Side-chain substitutions in an antibody Fv directed at a Bola-like protein

The starting design is an antibody Fv whose heavy chain (HC) and light chain (LC) variable domains sit together against a Bola-like protein from Dikarya. All structures and outcomes described here come from computation, not from experiment.

Target sequence: MFRATGITKLQSSATRFLNAQTTTRRSYTQILSDLERQIHTKLMRSHLQPTSLEVSDISGGCGSMFAINIVSPEFKGLGMVKQHKLVNEVLKEEIKGWHGLQLSTKAE

Starting design: VH: EVQLVESGGGLVKPGGSLRLSCAASGYTEDLVPAHWVRQAPGKGLEWIGYISLINDYTHYNEKFKTRFTISVDKAKNSAYLQMNSLRAEDTAVYYCTRITPLSPALPYWGQGTLVTVSS VL: DIQMTQSPSSLSASVGDRVTITCRASEDIDGMLAWYQQKPGKVPKLLIYDASTLQTGVPSRFSGTGSGTDYTLTISSLQPEDVATYFCQQYRSRSYTFGQGTKLEIK

In silico complex, binder last:
Amino acid sequence: MFRATGITKLQSSATRFLNAQTTTRRSYTQILSDLERQIHTKLMRSHLQPTSLEVSDISGGCGSMFAINIVSPEFKGLGMVKQHKLVNEVLKEEIKGWHGLQLSTKAE
Amino acid sequence: EVQLVESGGGLVKPGGSLRLSCAASGYTEDLVPAHWVRQAPGKGLEWIGYISLINDYTHYNEKFKTRFTISVDKAKNSAYLQMNSLRAEDTAVYYCTRITPLSPALPYWGQGTLVTVSS
Amino acid sequence: DIQMTQSPSSLSASVGDRVTITCRASEDIDGMLAWYQQKPGKVPKLLIYDASTLQTGVPSRFSGTGSGTDYTLTISSLQPEDVATYFCQQYRSRSYTFGQGTKLEIK
Repeated sequence: MFRATGITKLQSSATRFLNAQTTTRRSYTQILSDLERQIHTKLMRSHLQPTSLEVSDISGGCGSMFAINIVSPEFKGLGMVKQHKLVNEVLKEEIKGWHGLQLSTKAE
Repeated sequence: EVQLVESGGGLVKPGGSLRLSCAASGYTEDLVPAHWVRQAPGKGLEWIGYISLINDYTHYNEKFKTRFTISVDKAKNSAYLQMNSLRAEDTAVYYCTRITPLSPALPYWGQGTLVTVSS
Repeated sequence: DIQMTQSPSSLSASVGDRVTITCRASEDIDGMLAWYQQKPGKVPKLLIYDASTLQTGVPSRFSGTGSGTDYTLTISSLQPEDVATYFCQQYRSRSYTFGQGTKLEIK
């Protein structure tokens, strides 16, 4: 469930079946990049309008645990719990499928 | 259904001041940033600035930063545009607009209020 | 500031025509672009956001494409009610900017 089901479902899956995967199967690295890119795009296009944003899969390629560093003026004057809540609201559907999230928020 | 209603427009002499109001209704979630956009007669759209209803952070088009101030009254669900040192070129229809939590595009627009700056 | 340049400034087309309007940003805006329609005497209406996502209630004859600096609004089959001025707008920066507008008329 923690693979990027939207992108992974659009790709032909030959993961564990056979070594015929070179033509129809995406590499593990490509799947991870697509997941990171999808999350990055969603945060960049949110009302938070980050001035700096980094998204990394830290689950060893499983797509189930992410580190996110985000800077937004929308965080000014808010405590860390409220800042994290704003990010979690943007990603609420994605987080349902994740094992964990390491989140760093800064107003700067 | 979200509704935005501007008021406070009118005729003002150069050098004068005017305060526009934007009342929001029909919104069921926490208020999201309020923007102001203007349109001079027969001209295009010009973004003025916004205020975040989360933390009152403001950001302005540099053209207006010294003369215009955006504020909000969360209890009245209203945003305001204070315009000072008005000039003839400030003659325009002024719109308030709002974003959604999921996108900073501008889906909600009021009908606008006309400001005419003339001797 | 990110400058937005629309082309053409005006055009005239017949009902049923395919119409395209282009918008160029002065720097990469990563698809953070909206299209607005303003009919004569009316307020602007959001048609498309994030370059290609159709706003709810907008007819499917409207579509958007593009990436980087170059974006296109397409009307697949022009209707009489599409007479309007169309604006692109970037929100990659917190300092929003609009294109100068494209006036579309029916001949």

Numbering runs sequentially along each chain. Residues marked HC or LC belong to the binder, and all others to the target.

In CDR-H2, HC Ser52 hydrogen bonds to Glu74, HC Asn55 bonds to the backbone of Pro73, Glu74 and Lys76, and HC Ile54 and HC Tyr57 add packing. CDR-H3 lies against the target loop bearing His47 and Gln49. LC Asp30, LC Met32 and LC Asp50 surround the helical Arg45, while CDR-L3 reaches Gln49 and its neighbours. This design is the first lead, and each candidate is built on and compared with the current lead.

1. The predicted outcome of HC Ile54 to Phe with HC Tyr57 to Phe is weaker binding. In the lead, these CDR-H2 residues rest on Leu86 and on Pro73 and Lys76, respectively. The candidate cannot be placed with confidence, so the added bulk and the missing hydroxyl are both only possible causes.

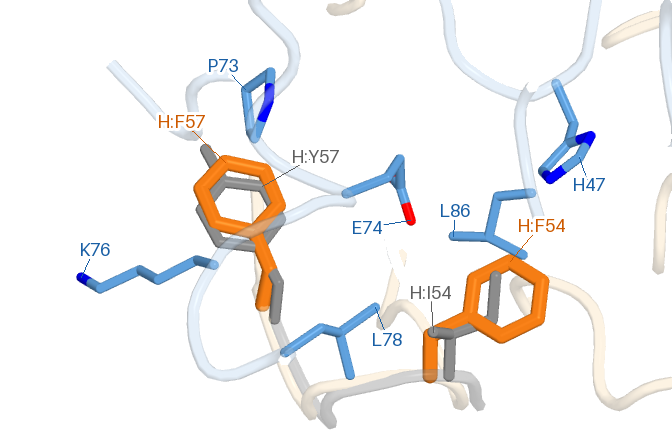
HC Ile54 to Phe and HC Tyr57 to Phe near target Pro73, Lys76 and Leu86, with old side chains gray, new ones orange and target residues blue. Here and below, any dashes link polar atoms that lie close in one sampled model; only those that persist from model to model count as bonds in the text.

2. With LC Ser93 to Gln, LC Arg94 to Gly and LC Tyr96 to Phe in CDR-L3, predicted affinity is severely compromised, and no reliable pose emerges. LC Arg94 had hydrogen bonded to Ser72 and the backbone of Leu48 and Gln49, and formed a salt bridge with Glu74. Glycine can do none of this, making it the likeliest cause, since the other two positions only graze Gln49.

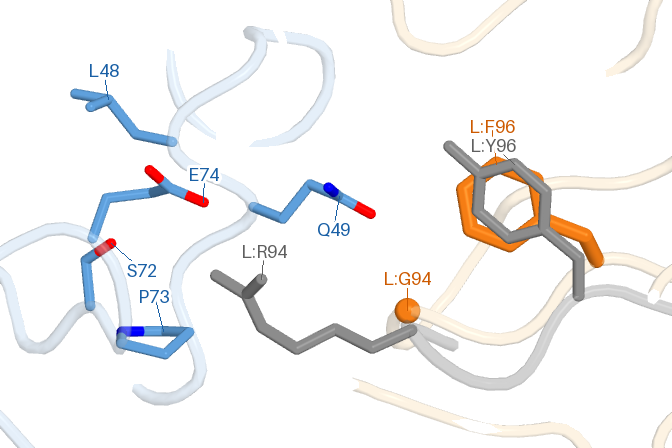
LC Arg94 to Gly and LC Tyr96 to Phe near target Leu48, Gln49, Ser72 and Glu74.

3. Changing LC Gly31 to Asn and LC Asp50 to Tyr sharply lowers modelled affinity. LC Gly31 in CDR-L1 had skimmed Arg45, and LC Asp50 in CDR-L2 lay against it. Removing an acid beside this arginine may be costly, but the new pose is too uncertain to show it.

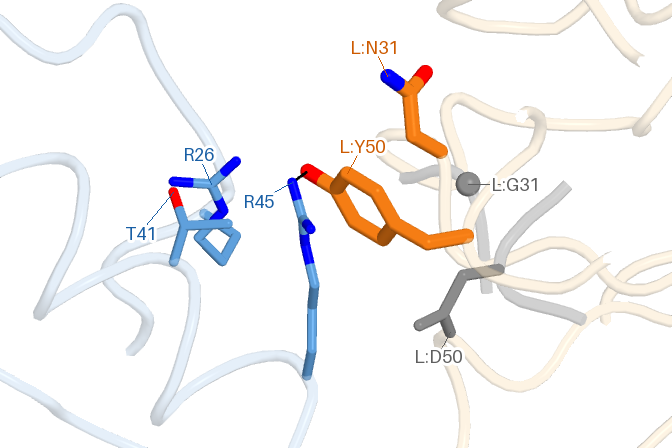
LC Asp50 to Tyr and LC Gly31 to Asn near target Thr41 and Arg45.

4. The substitutions HC Ser52 to Tyr, HC Leu102 to Glu and LC Gly31 to Tyr enhance predicted affinity. HC Tyr52 trades the serine's bond to Glu74 for hydrogen bonds to His47 and packing on both residues, and LC Tyr31 leans on Arg45. In CDR-H3, HC Glu102 makes no stable contact where leucine brushed Arg45 and Ser46. The pose shifts, bringing HC Leu31 onto Leu86 and Glu89, and HC Glu29 near the like-charged Glu89. No single change can be credited, and all three enter the lead.

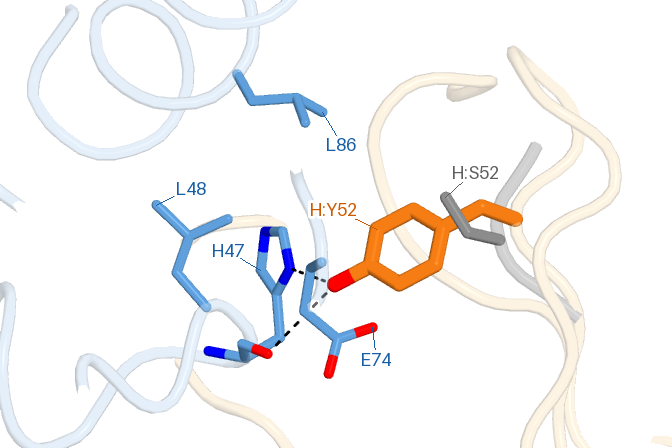
HC Ser52 to Tyr near target His47 and Glu74, with the old binder laid onto the new pose.

5. With HC Leu31 to Phe and LC Tyr31 to Leu in place, the binder is expected to bind less well. HC Leu31 in CDR-H1 spans Lys85, Leu86 and Glu89, whereas phenylalanine reaches only Leu86, perhaps because its rigid ring fits less closely. LC Leu31 keeps the packing on Arg45. The lead is unchanged.

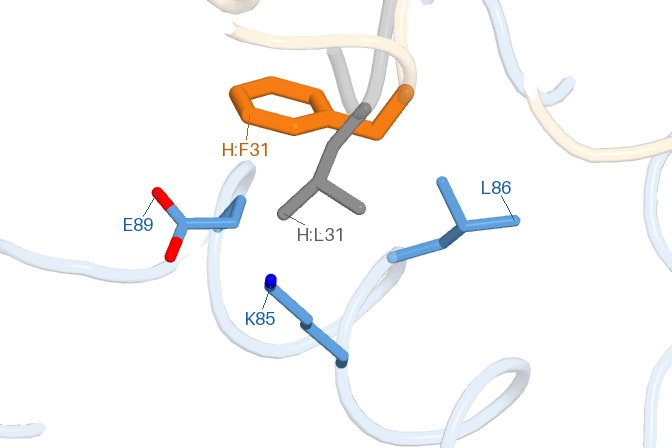
HC Leu31 to Phe near target Lys85, Leu86 and Glu89.

6. The computed outcome of HC Glu29 to Ser with HC Pro33 to Ser is a gain in binding. Neither CDR-H1 serine holds a target contact, but the first removes an acid from beside Glu89, plausibly relieving repulsion. HC Pro33 gives up its packing on His47, and HC Pro101 now packs there. HC Asn55 recovers contacts with Pro73 and Glu74 that lapsed in candidate 4, while HC Leu31 leaves Leu86 and Glu89. Both serines are carried forward.

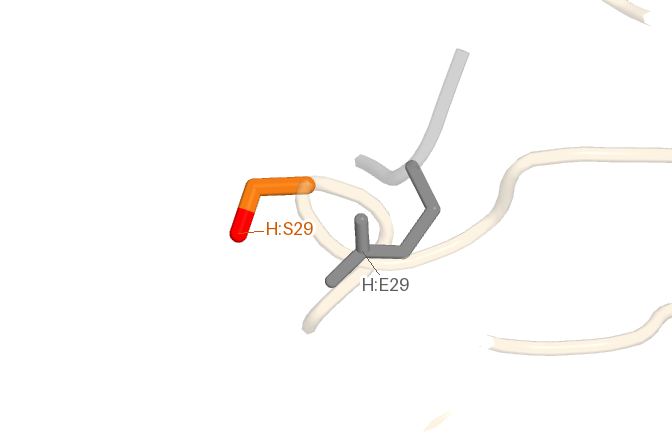
HC Glu29 to Ser, with the old binder laid onto the new pose and no target residue near enough to draw.

7. For HC Tyr50 to Asn with LC Tyr91 to Phe, predicted affinity is greatly compromised. HC Tyr50 in CDR-H2 hydrogen bonds to and packs on Glu74, and the shorter asparagine loses both contacts. LC Phe91 still bonds to Gln49 through its backbone, so suspicion falls mainly on the HC change. LC Arg94 also loses its bond to the Gln49 backbone.

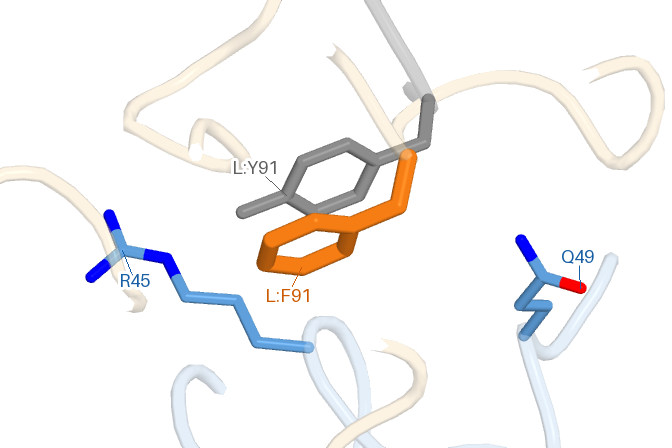
LC Tyr91 to Phe near target Arg45 and Gln49.

8. Changing HC Tyr57 to Ile and HC Glu102 to Asp leaves modelled affinity about the same. Isoleucine keeps the packing on Lys76 but not on Pro73, and aspartate, like glutamate, stays at the edge of the interface. New hydrogen bonds from HC Pro101 to His47 and from LC Tyr96 to Gln49 may offset contacts lost by HC Asn55 and HC Pro104. The current lead is retained.

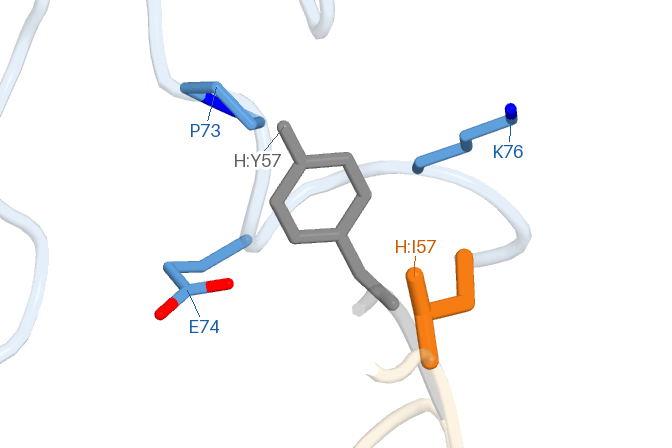
HC Tyr57 to Ile near target Pro73, Glu74 and Lys76.

9. The substitutions HC Tyr57 to Asn, HC Ser103 to Asp and LC Tyr96 to Ala strongly reduce predicted affinity. The small, polar asparagine only grazes Pro73 and Lys76, suggesting that this position needs more nonpolar surface. The other two positions lose their faint contacts with Arg45 and Gln49, and HC Asn55 loosens its hold. A new salt bridge from LC Asp50 to Arg45 does not compensate.

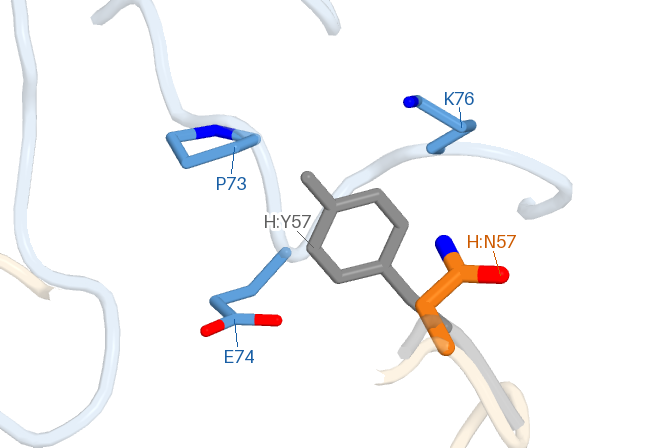
HC Tyr57 to Asn near target Pro73, Glu74 and Lys76.

10. With HC Ile99 to Leu and LC Tyr96 to Leu in place, the binder is expected to bind far less well. Both isomers at HC position 99 in CDR-H3 just reach His47. LC Leu96 loses a marginal contact with Gln49, and the backbone bond from LC Tyr91 to Gln49 disappears. These small changes do not fully explain so large an effect.

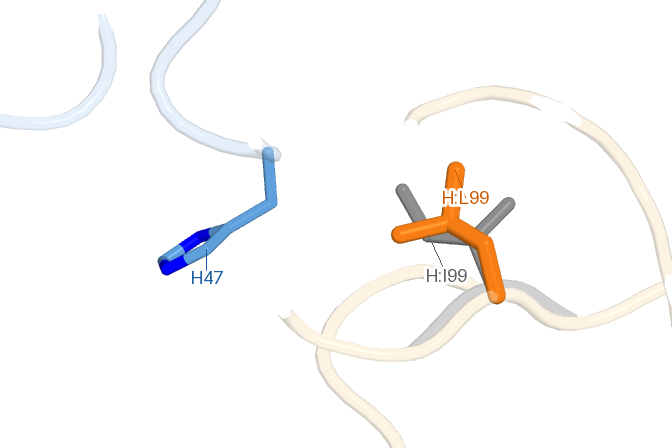
HC Ile99 to Leu near target His47.

11. The predicted outcome of HC Tyr52 to Glu, LC Asp30 to Tyr and LC Tyr96 to His is a large loss of binding. HC Glu52 gives up the tyrosine's contacts with His47 and puts a negative charge beside Glu74, a likely source of repulsion. The LC positions remain peripheral. The pose shifts, and HC Asn55 and HC Pro101 both lose contacts.

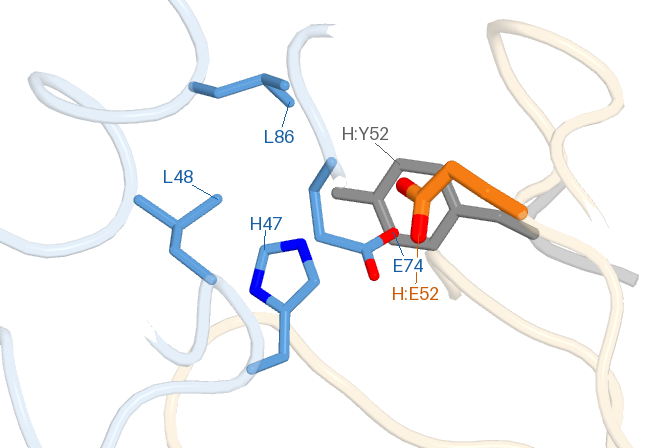
HC Tyr52 to Glu near target His47 and Glu74.

12. For HC Asn55 to Lys with HC Pro104 to Tyr, predicted affinity is severely compromised, and the placement becomes unreliable. The asparagine's compact amide had bonded to the backbone of Pro73, Glu74 and Lys76, an arrangement that a long lysine is unlikely to copy. The CDR-H3 proline had nestled against Arg45, Ser46 and Gln49. Either substitution could be responsible.

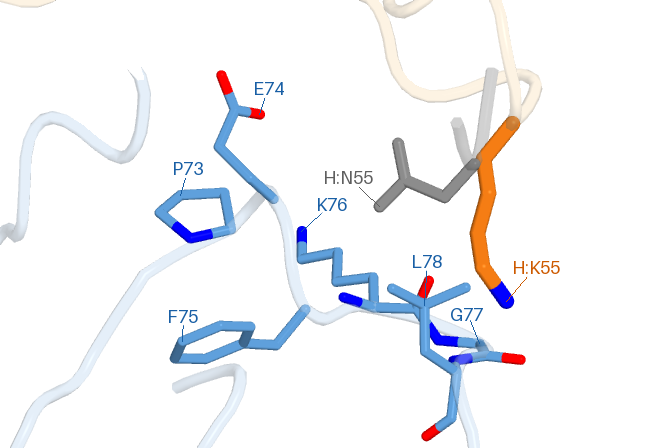
HC Asn55 to Lys near target Pro73, Glu74 and Lys76, with the candidate laid onto the earlier design's pose.

13. Changing HC Tyr52 to Ser and LC Tyr31 to Gly raises modelled affinity. Both restore starting residues. HC Ser52 again hydrogen bonds to Glu74, HC Ile54 moves from Leu78 back to Leu86, and the backbone of LC Asp30 bonds to Arg45 once more. Although both rings had packed on the target, the small residues apparently seat the loops better in this background. The candidate becomes the lead, keeping only HC Glu102 from candidate 4.

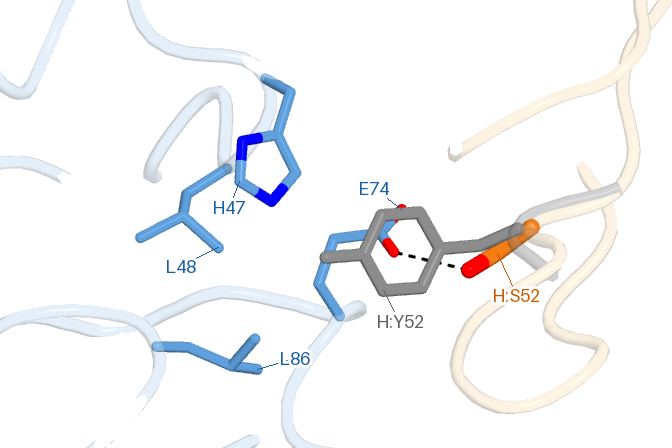
HC Tyr52 to Ser near target His47 and Glu74.

14. The substitutions HC Ile54 to Lys and HC Tyr57 to Trp reduce predicted affinity. Lysine keeps the packing on Leu86 and adds a salt bridge to Glu89, while tryptophan still covers Pro73 and Lys76. These contacts do not explain the decline, although HC Asn55 no longer packs on Glu74, nor HC Pro104 on Arg45. The lead stands.

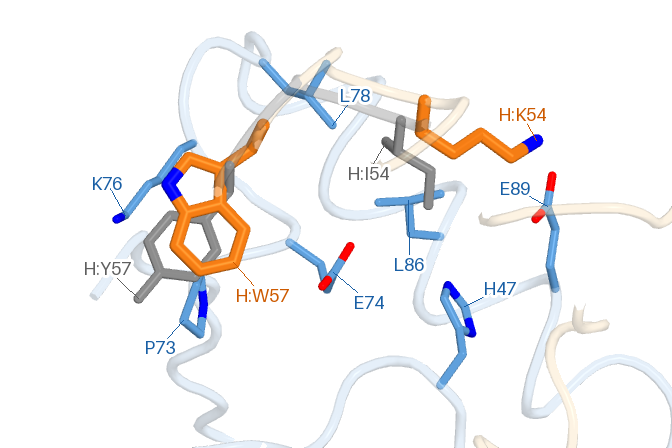
HC Ile54 to Lys and HC Tyr57 to Trp near target Pro73, Lys76, Leu86 and Glu89.

15. With HC Ser52 to Ala, HC Pro104 to Tyr and LC Ser93 to His in place, binding is expected to be much weaker, and no dependable pose is found. Alanine lacks the hydroxyl that bonded to Glu74, and tyrosine may be too large for the proline's place against Arg45, Ser46 and Gln49. LC Ser93 had only brushed Gln49.

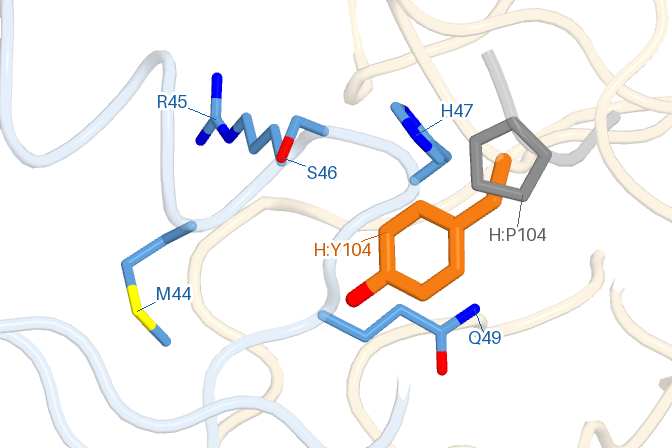
HC Pro104 to Tyr near target Arg45, Ser46 and Gln49.

16. The computed outcome of HC Ser52 to Tyr, HC Pro104 to Tyr and LC Met32 to Asp is a steep loss of binding, with no trustworthy pose. Aspartate removes the nonpolar side chain that lay on Met44 and Arg45. HC Tyr52 was accommodated in earlier leads, whereas HC Tyr104 has accompanied a large decline each time, which implicates it without isolating it.

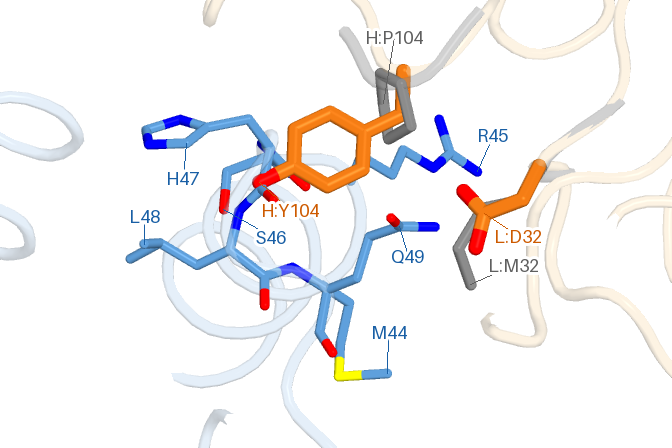
HC Pro104 to Tyr and LC Met32 to Asp near target Met44, Arg45 and Gln49, with the candidate laid onto the earlier design's pose.

17. For HC Tyr50 to Phe with LC Arg94 to Lys, predicted affinity is greatly compromised. Both changes look conservative, yet each removes hydrogen bonds. Phenylalanine has no hydroxyl to offer Glu74. Lysine keeps the positive charge but loses the bonds to the backbone of Leu48 and Gln49, which probably depend on the reach and multiple donors of arginine's guanidinium group.

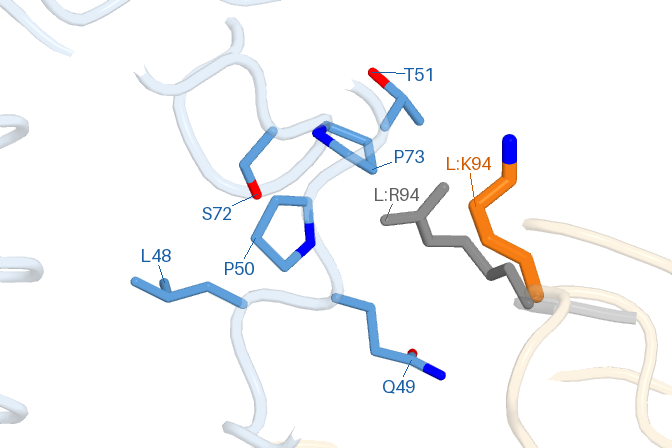
LC Arg94 to Lys near target Leu48, Gln49 and Pro73.

18. Changing HC Asn55 to Leu, HC Tyr57 to Met and LC Met32 to Pro sharply lowers modelled affinity and leaves the pose uncertain. Leucine resembles asparagine in size, but its side chain cannot hydrogen bond to the target backbone. The other changes replace residues that packed on Pro73 and Lys76 and on Met44 and Arg45, so the cause may be shared.

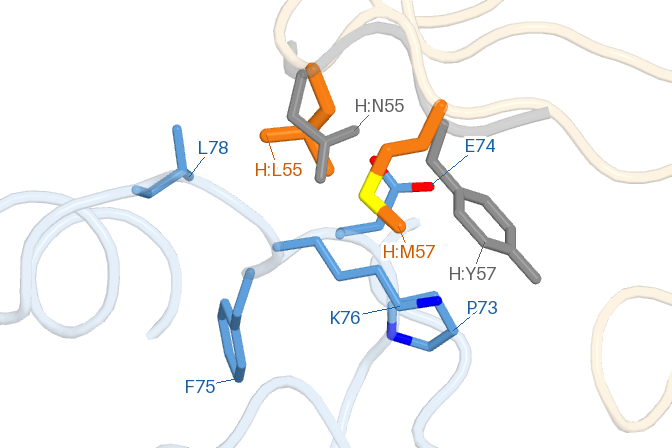
HC Asn55 to Leu and HC Tyr57 to Met near target Pro73, Glu74 and Lys76, with the candidate laid onto the earlier design's pose.

The best design overall is candidate 13, which has a confidently modelled interface and is predicted to bind far better than the start. It differs only by HC Glu29 to Ser, HC Pro33 to Ser and HC Leu102 to Glu. None of these residues makes a firm target contact, so their combined benefit appears indirect.

Final design: VH: EVQLVESGGGLVKPGGSLRLSCAASGYTSDLVSAHWVRQAPGKGLEWIGYISLINDYTHYNEKFKTRFTISVDKAKNSAYLQMNSLRAEDTAVYYCTRITPESPALPYWGQGTLVTVSS VL: DIQMTQSPSSLSASVGDRVTITCRASEDIDGMLAWYQQKPGKVPKLLIYDASTLQTGVPSRFSGTGSGTDYTLTISSLQPEDVATYFCQQYRSRSYTFGQGTKLEIK

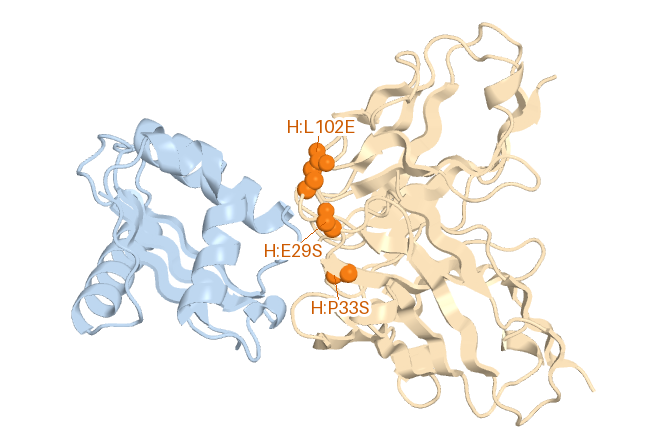
The whole final complex, with the target pale blue, the binder pale orange and side chains that differ from the start as orange spheres.

The predictions favor a binder that meets this target with well-placed hydrogen bonds: hydroxyls at HC Tyr50 and HC Ser52 for Glu74, an amide at HC Asn55 for the backbone of Pro73, Glu74 and Lys76, and arginine at LC position 94 for the backbone of Leu48 and Gln49. They favor nonpolar packing from HC Ile54 on Leu86, HC Tyr57 on Pro73 and Lys76, and HC Val32 and HC Pro101 on His47. Around Arg45, they favor the compact HC Pro104, the flexible LC Met32 and the acidic LC Asp50.

They disfavor acids facing Glu74 or Glu89, a bulky ring at HC position 104, and swaps that strip out hydrogen-bond donors. Replacing LC Tyr96 also accompanies a large predicted loss each time, despite its slight contact. Because the substitutions were made in groups, these preferences for individual positions remain inferences.